# Designing an antibody Fv against a helix-turn-helix domain protein from Acidobacteriaceae

Target sequence: MNLSSVGIPSNTNGQDASVNQSYSLPRDISSRFGRRLRELRQSRNLTQLAMAEQFGIDRSFISDVECGRKSISLPTLEVMALGFKLSLSDILRGI

Starting Fv, heavy (H:) and light (L:) chains, each numbered sequentially: VH: EVQLVESGGGLVQPGGSLRLSCAASGFTSDLNPMHWVRQAPGKGLEWVAAIVPRLGNTYYADSVKGRFTISADTSKNTAYLQMNSLRAEDTAVYYCSRYDSKYNSYVWGQGTLVTVSS VL: DIQMTQSPSSLSASVGDRVTITCRASQDIDNALAWYQQKPGKAPKLLIYSANKLQSGVPSRFSGSRSGTDFTLTISSLQPEDFATYYCQQKDKSPYTFGQGTKVEIK

Co-folded model of the target and the binder:
Amino acid sequence: MNLSSVGIPSNTNGQDASVNQSYSLPRDISSRFGRRLRELRQSRNLTQLAMAEQFGIDRSFISDVECGRKSISLPTLEVMALGFKLSLSDILRGI
Amino acid sequence: EVQLVESGGGLVQPGGSLRLSCAASGFTSDLNPMHWVRQAPGKGLEWVAAIVPRLGNTYYADSVKGRFTISADTSKNTAYLQMNSLRAEDTAVYYCSRYDSKYNSYVWGQGTLVTVSS
Amino acid sequence: DIQMTQSPSSLSASVGDRVTITCRASQDIDNALAWYQQKPGKAPKLLIYSANKLQSGVPSRFSGSRSGTDFTLTISSLQPEDFATYYCQQKDKSPYTFGQGTKVEIK
């Protein structure tokens, strides 16, 4: 079963309830990025506070993103990629 | 050795403008945020503003929003604080501070005095 | 904004005394709290980061602790060089607000 075609948002009405149910089985995109971010941070031996101080991002925001509570903008993603010394494609690897 | 040097302080009348500079040297990274913290004579510390130099993300205390603008020139490793519509309560020593990730520490300058008085 | 309520505003103590200074955050800030020492005419000096971690070069008589939103700086045996003003600062969310300060004076 290919879940990627179900998870791609389009301006089609009537898919929200079934798409939301599909995402409860796999983690949603915010949760998947949050786990990726935590892995990247931890692999560099950074606490959330140390990352916040080095990247100039609020610690509370890092926590919210890692927990899947907040989405990330492309400008903020670029800050993270630069801080980790990764390309944008690399920071999103495996999501 | 790492250093921060503030400059641009002075005497200015209420409603006037002043631009502070914070020149950084000796840092291994020019991406770490730069902060301004002020201290009115005989009073406590007040965080004022910060900038992420590479991308220009800025943050302000409510007391200065709309009047102060923080900026950076990454080629000069320098942050600036443009202060407009100055008030008597803006009188303070202005410090800049920057995280030094090599030593897990904050470096502070020695401060520059801004006096807003008729 | 996160309010940091620091107490006491001042205290008098003798060399050798145990001194305790507290800060309360108006909301949960995790462990994102720093303690600074400032002497007249000087920039602040970091003592404690992440609520309880001692900065390099700071004597071990300084310690920090956390209970929920309450944070404590302790000087176990006050020395002559410790007479200064102490500030807490939350580092969880901008604006990164300070406490009002605690002046420690010689008795």

Nothing here has been tested at the bench, and every structure and effect on binding is a model's prediction.

## Round 1: H:R54Y/L:K93H

H:R54, in CDR-H2, rests against the target's L82, and L:K93, in CDR-L3, against D58 (target residues carry no prefix). Under H:R54Y/L:K93H, the predicted affinity moves downward, so the starting design remains the current lead.

The tyrosine touches E78 as well as L82, and the histidine still meets D58. H:L55 also reaches P75, and L:D30 forms a salt bridge with R59. These added contacts do not explain the loss. Giving up two positive charges near acidic residues may matter, but the changes cannot be judged separately.

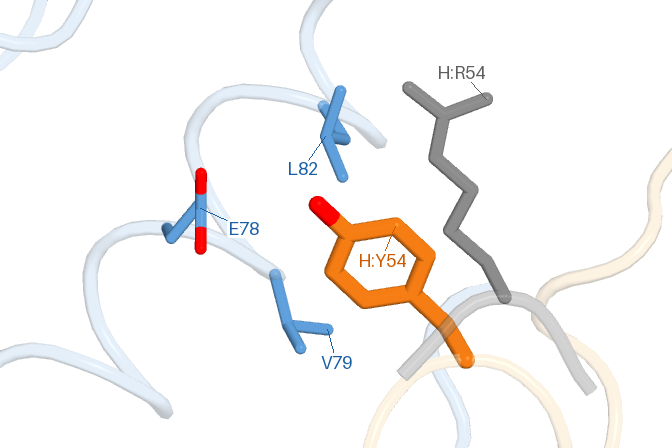
H:R54Y near E78, V79 and L82, with the old side chain in gray, the new one in orange and target residues in blue. Throughout, dashed lines are the polar contacts of just the one model drawn; the discussion ignores those that don't recur across predictions.

## Round 2: H:N32Q/H:S101R

Both positions face Q54: H:N32 in CDR-H1 grazes it, and H:S101 in CDR-H3 lies against it. For the H:N32Q/H:S101R variant, the modelled strength of binding persists at about the same level, and the pair is set aside.

Both longer side chains contact Q54, and the arginine adds a hydrogen bond. Such a bond may only repay the cost of displacing water and holding a flexible side chain still.

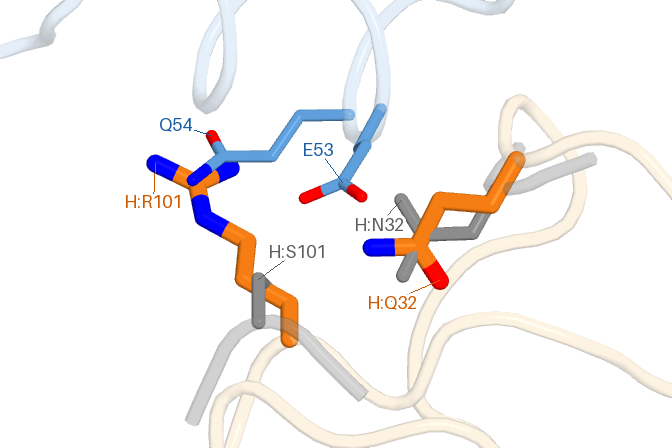
H:N32Q and H:S101R beside E53 and Q54.

## Round 3: H:R54G

This change removes the side chain that leans on L82. Introducing H:R54G leaves the predicted affinity essentially unchanged, and the current lead keeps its arginine.

Glycine makes no lasting contact with the target, which suggests that the arginine's contact with L82 is worth little.

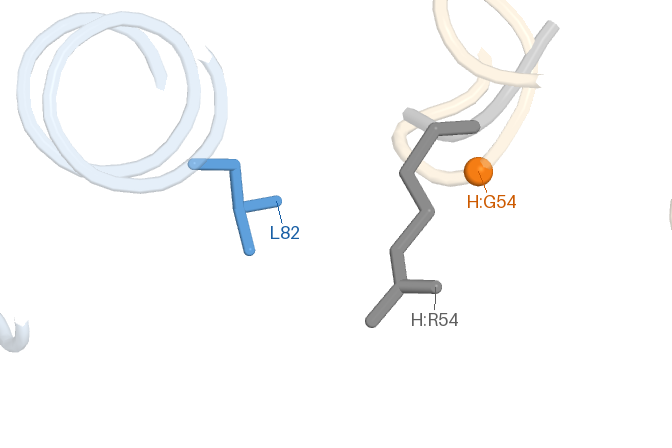
H:R54G next to L82.

## Round 4: L:K91R

L:K91, in CDR-L3, only brushes L49, E53 and R59. In this binder, L:K91R boosts predicted binding, and the variant becomes the current lead.

The arginine forms a salt bridge with E53, on a target helix. The charge is the same as before, so geometry is the likely difference: arginine reaches slightly farther than lysine, and its flat guanidinium group offers a carboxylate several hydrogen-bond donors.

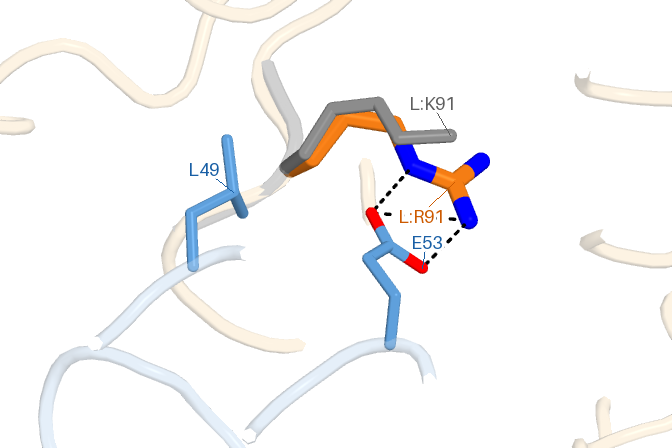
L:K91R with L49 and E53.

## Round 5: H:Y59N/L:S50Y

In the current lead, H:Y59 in CDR-H2 skims G56, and L:S50 in CDR-L2 skims L49. Under H:Y59N/L:S50Y, the computed affinity moves sharply downward, and neither change is kept.

The asparagine has no steady hold on the target, while the new tyrosine sits against L49 and H:L55 gains contact with L82. Removing one aromatic ring may weaken support near G56, or adding the other may crowd L49. This round cannot tell which.

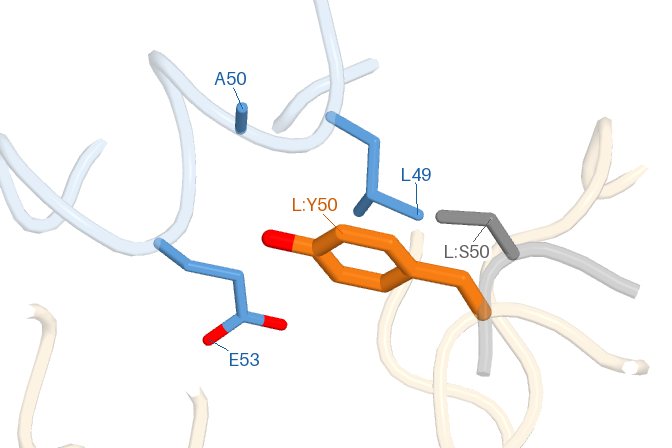
L:S50Y with L49, A50 and E53.

## Round 6: H:P33R/H:L55M

H:P33, in CDR-H1, lies against G56 in a target loop, and H:L55, in CDR-H2, against V79 on a helix. For the H:P33R/H:L55M variant, the predicted strength of binding grows. Both changes join L:K91R in the current lead.

The arginine keeps the G56 contact and forms salt bridges with E53 and D58, while neighbouring H:N32 now hydrogen-bonds to the backbone of E53 and Q54. Methionine preserves the hydrophobic contact with V79. A positive charge between two acids is an appealing explanation, but neither change is tried alone, so the gain belongs to the pair.

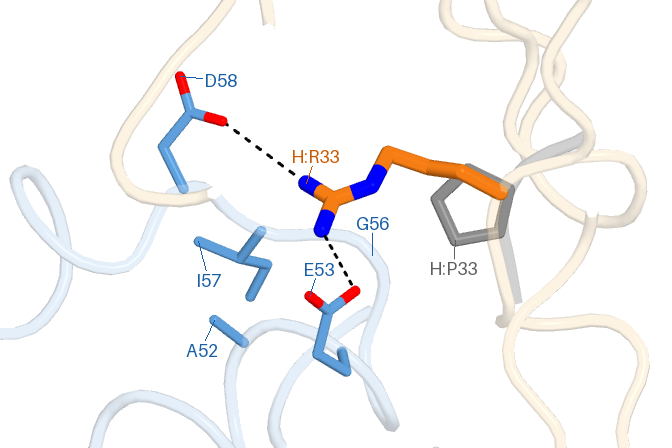
H:P33R with A52, E53, G56, I57 and D58.

## Round 7: H:Y99D

H:Y99, in CDR-H3, lays its ring against E53 and Q54. Introducing H:Y99D decreases the expected affinity, so the tyrosine stays.

Aspartate gives up that packing and puts a negative charge close to E53. The hydrogen bonds from H:Y106 to E53 and from H:N32 to the Q54 backbone also disappear. Repulsion and the missing ring probably unsettle the surrounding network together.

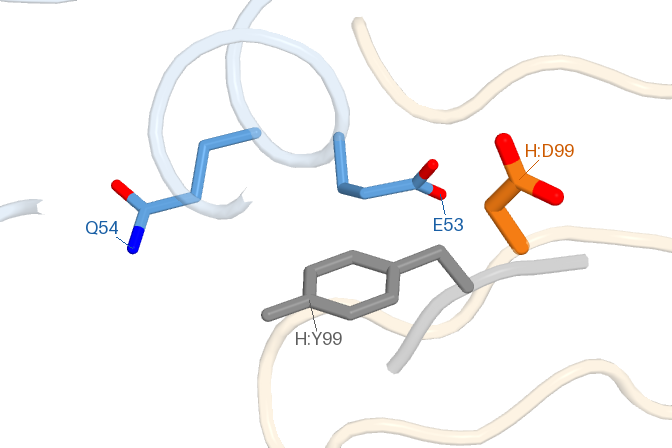
H:Y99D beside E53 and Q54.

## Round 8: H:S29T

H:S29, in CDR-H1, makes only glancing contact with Q54. In this binder, H:S29T does not appreciably alter predicted binding, and it is not carried forward.

Threonine finds no consistent partner on the target. The position seems too peripheral for an extra methyl group to matter.

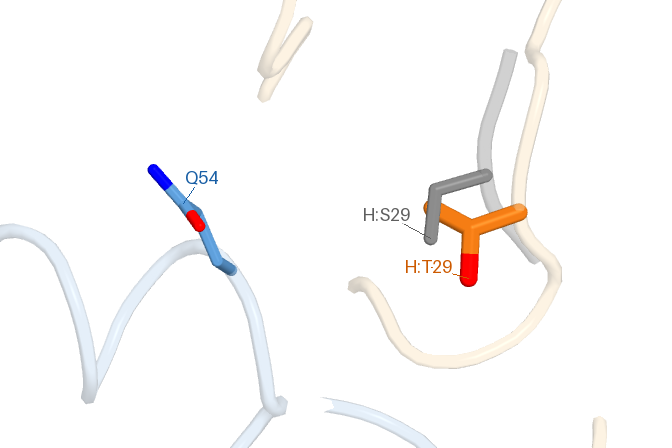
H:S29T near Q54.

## Round 9: L:R91N

L:R91 holds the salt bridge to E53 made in round 4. Under L:R91N, the modelled affinity moves downward, and the current lead retains arginine.

The shorter, neutral asparagine touches L49 instead, and the binder shifts on the target. H:R33 and H:H35 make new contacts with E53, but H:L31 leaves F55 and L82, and H:N32 loses its bond to the E53 backbone. With both lysine and asparagine doing less well, this position appears to need arginine's combination of charge and shape.

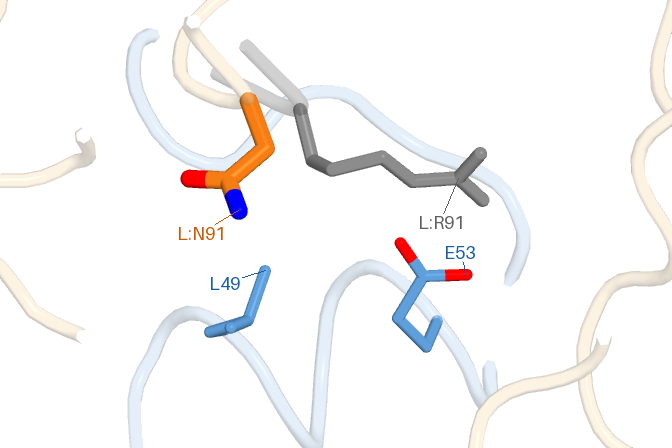
L:R91N with L49 and E53.

## Round 10: L:D92L

L:D92, in CDR-L3, forms a salt bridge with R59, and its backbone hydrogen-bonds to the backbone of R59 and S60. For the L:D92L variant, the predicted strength of binding shrinks greatly, and the change is discarded.

Leucine merely rests against R59. Nearby, L:K93 and L:S94 lose contacts with D58, and the H:R33 bridge to E53 breaks. Leucine has the same backbone atoms as aspartate, yet the backbone bonds vanish too, suggesting that the charge pair holds this loop in position.

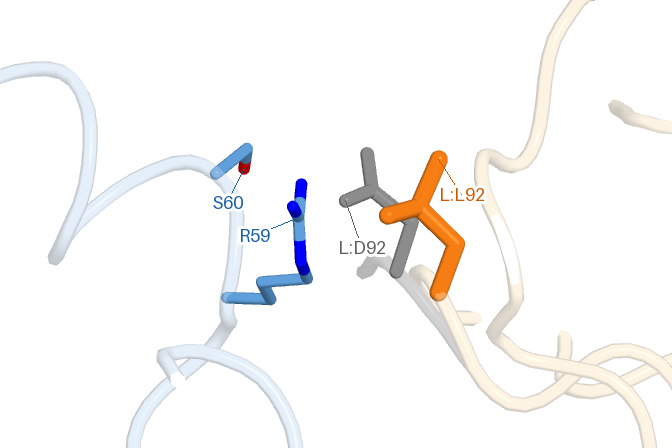
L:D92L with R59 and S60.

## Round 11: H:R54W

H:R54, still against L82, is exchanged for the largest aromatic side chain. Introducing H:R54W decreases the computed affinity, and the current lead stands.

Tryptophan contacts F55, L82 and G83 and hydrogen-bonds to the Q54 backbone. However, the binder shifts much as in round 9: H:R33 and H:H35 gain contacts with E53, while H:L31 loses F55 and L82 and H:N32 loses the E53 backbone. The ring seems to win its contacts by displacing CDR-H1.

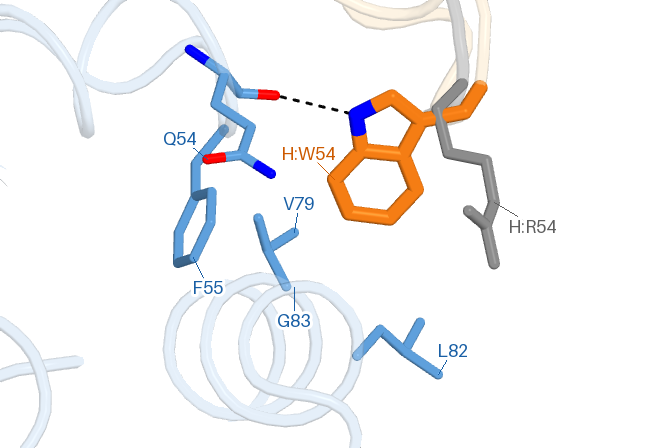
H:R54W with Q54, F55, V79, L82 and G83, the old binder laid onto the new pose.

## Round 12: H:L31W/H:S101H

H:L31, in CDR-H1, nestles against the hydrophobic F55 and L82, while H:S101 only grazes Q54. In this binder, H:L31W/H:S101H reduces predicted binding, so both are dropped.

Histidine sits against Q54, but tryptophan leaves the hydrophobic pair and scarcely reaches Q54. Round 2 tolerated a large residue at H:101, which makes the loss of leucine the likelier cause, although neither round isolates a single change.

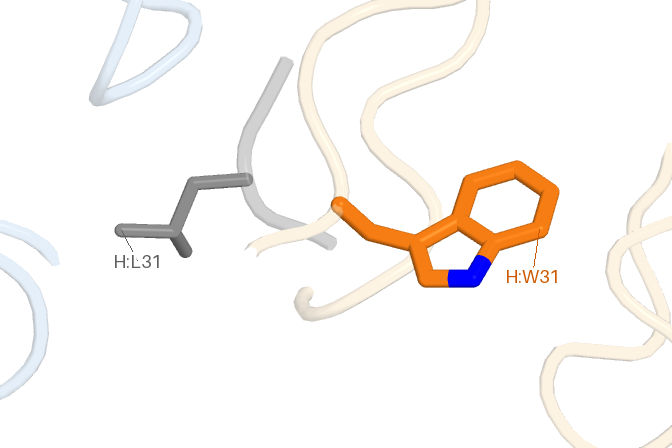
H:L31W, with the old binder laid onto the new pose and no target residue close enough to draw.

## Round 13: L:S50F

L:S50, in light contact with L49, now changes on its own. Under L:S50F, the expected affinity moves downward, and serine stays.

Phenylalanine covers L49, A50 and E53, and L:D92 gains packing with R59, but across the interface H:L31 loses L82. A ring here may act as a wedge, an idea that also fits the tyrosine in round 5.

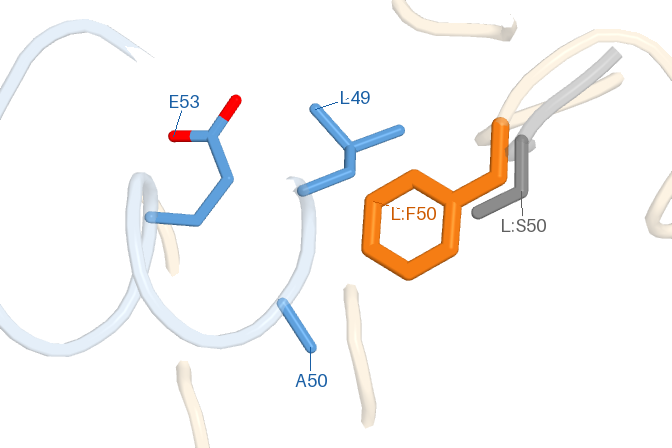
L:S50F with L49, A50 and E53.

## Round 14: H:R54I

The arginine beside L82 gives way to a branched hydrophobic residue. For the H:R54I variant, the modelled strength of binding persists nearly unchanged, and the current lead stays as it is.

Like glycine, isoleucine makes no stable target contact. Both are tolerated, whereas tryptophan, and tyrosine within a pair, fare worse. The position seems to contribute little while being sensitive to large rings.

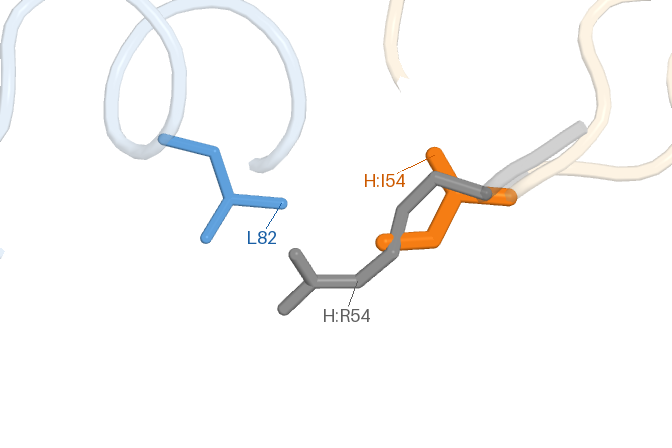
H:R54I next to L82.

## Round 15: H:V52N

H:V52, in CDR-H2, has only a faint contact with G56. Introducing H:V52N increases the predicted affinity, and this variant becomes the current lead.

Asparagine hydrogen-bonds to the backbone of F55 and G56, where a helix gives way to a loop. Helix ends often expose carbonyl groups, which an amide can satisfy and valine's side chain cannot. H:R33 gains a bond to the G56 backbone and contact with I57, and L:D92 adds a hydrogen bond with S60. These gains apparently outweigh losing the H:R33 bridge to E53 and the L:K93 contact with D58.

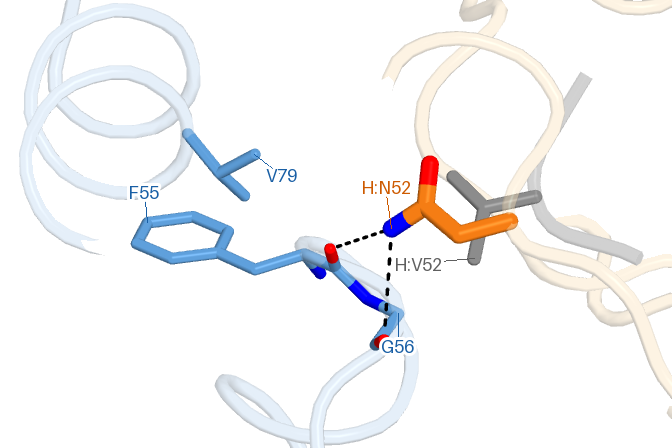
H:V52N with F55, G56 and V79.

## What the predictions favor

The best design carries H:P33R/H:V52N/H:L55M/L:K91R. It is predicted to bind far better than the starting Fv, with a confidently modelled interface.

Final sequence: VH: EVQLVESGGGLVQPGGSLRLSCAASGFTSDLNRMHWVRQAPGKGLEWVAAINPRMGNTYYADSVKGRFTISADTSKNTAYLQMNSLRAEDTAVYYCSRYDSKYNSYVWGQGTLVTVSS VL: DIQMTQSPSSLSASVGDRVTITCRASQDIDNALAWYQQKPGKAPKLLIYSANKLQSGVPSRFSGSRSGTDFTLTISSLQPEDFATYYCQQRDKSPYTFGQGTKVEIK

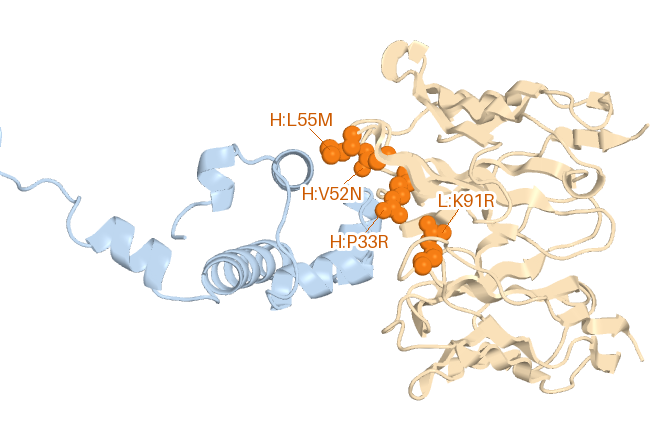
The whole final complex, with the target in pale blue, the binder in pale orange and side chains that differ from the start as orange spheres.

The predictions favor complementary charges along the target's stretch from E53 to S60. E53 is best met by arginine at L:91, alongside tyrosines at H:99 and H:106. D58 pairs with arginine at H:33 and takes hydrogen bonds from L:S94 and L:Y96. R59 calls for aspartate at L:92, whose replacement is the costliest single change tried.

They also favor small amides at H:32 and H:52, which bond to the target backbone from E53 to G56. The hydrophobic patch suits aliphatic or similarly flexible side chains, with leucine at H:31 against F55 and L82, and methionine at H:55 against P75 and V79. H:29 and H:54 offer little gain among the residues tried.

The models argue against an acid at H:99 beside E53, neutral replacements at L:91 or L:92, and large rings at H:54, L:50 and probably H:31. On this target, extra contacts appear to help only when the existing polar network and hydrophobic packing stay largely in place.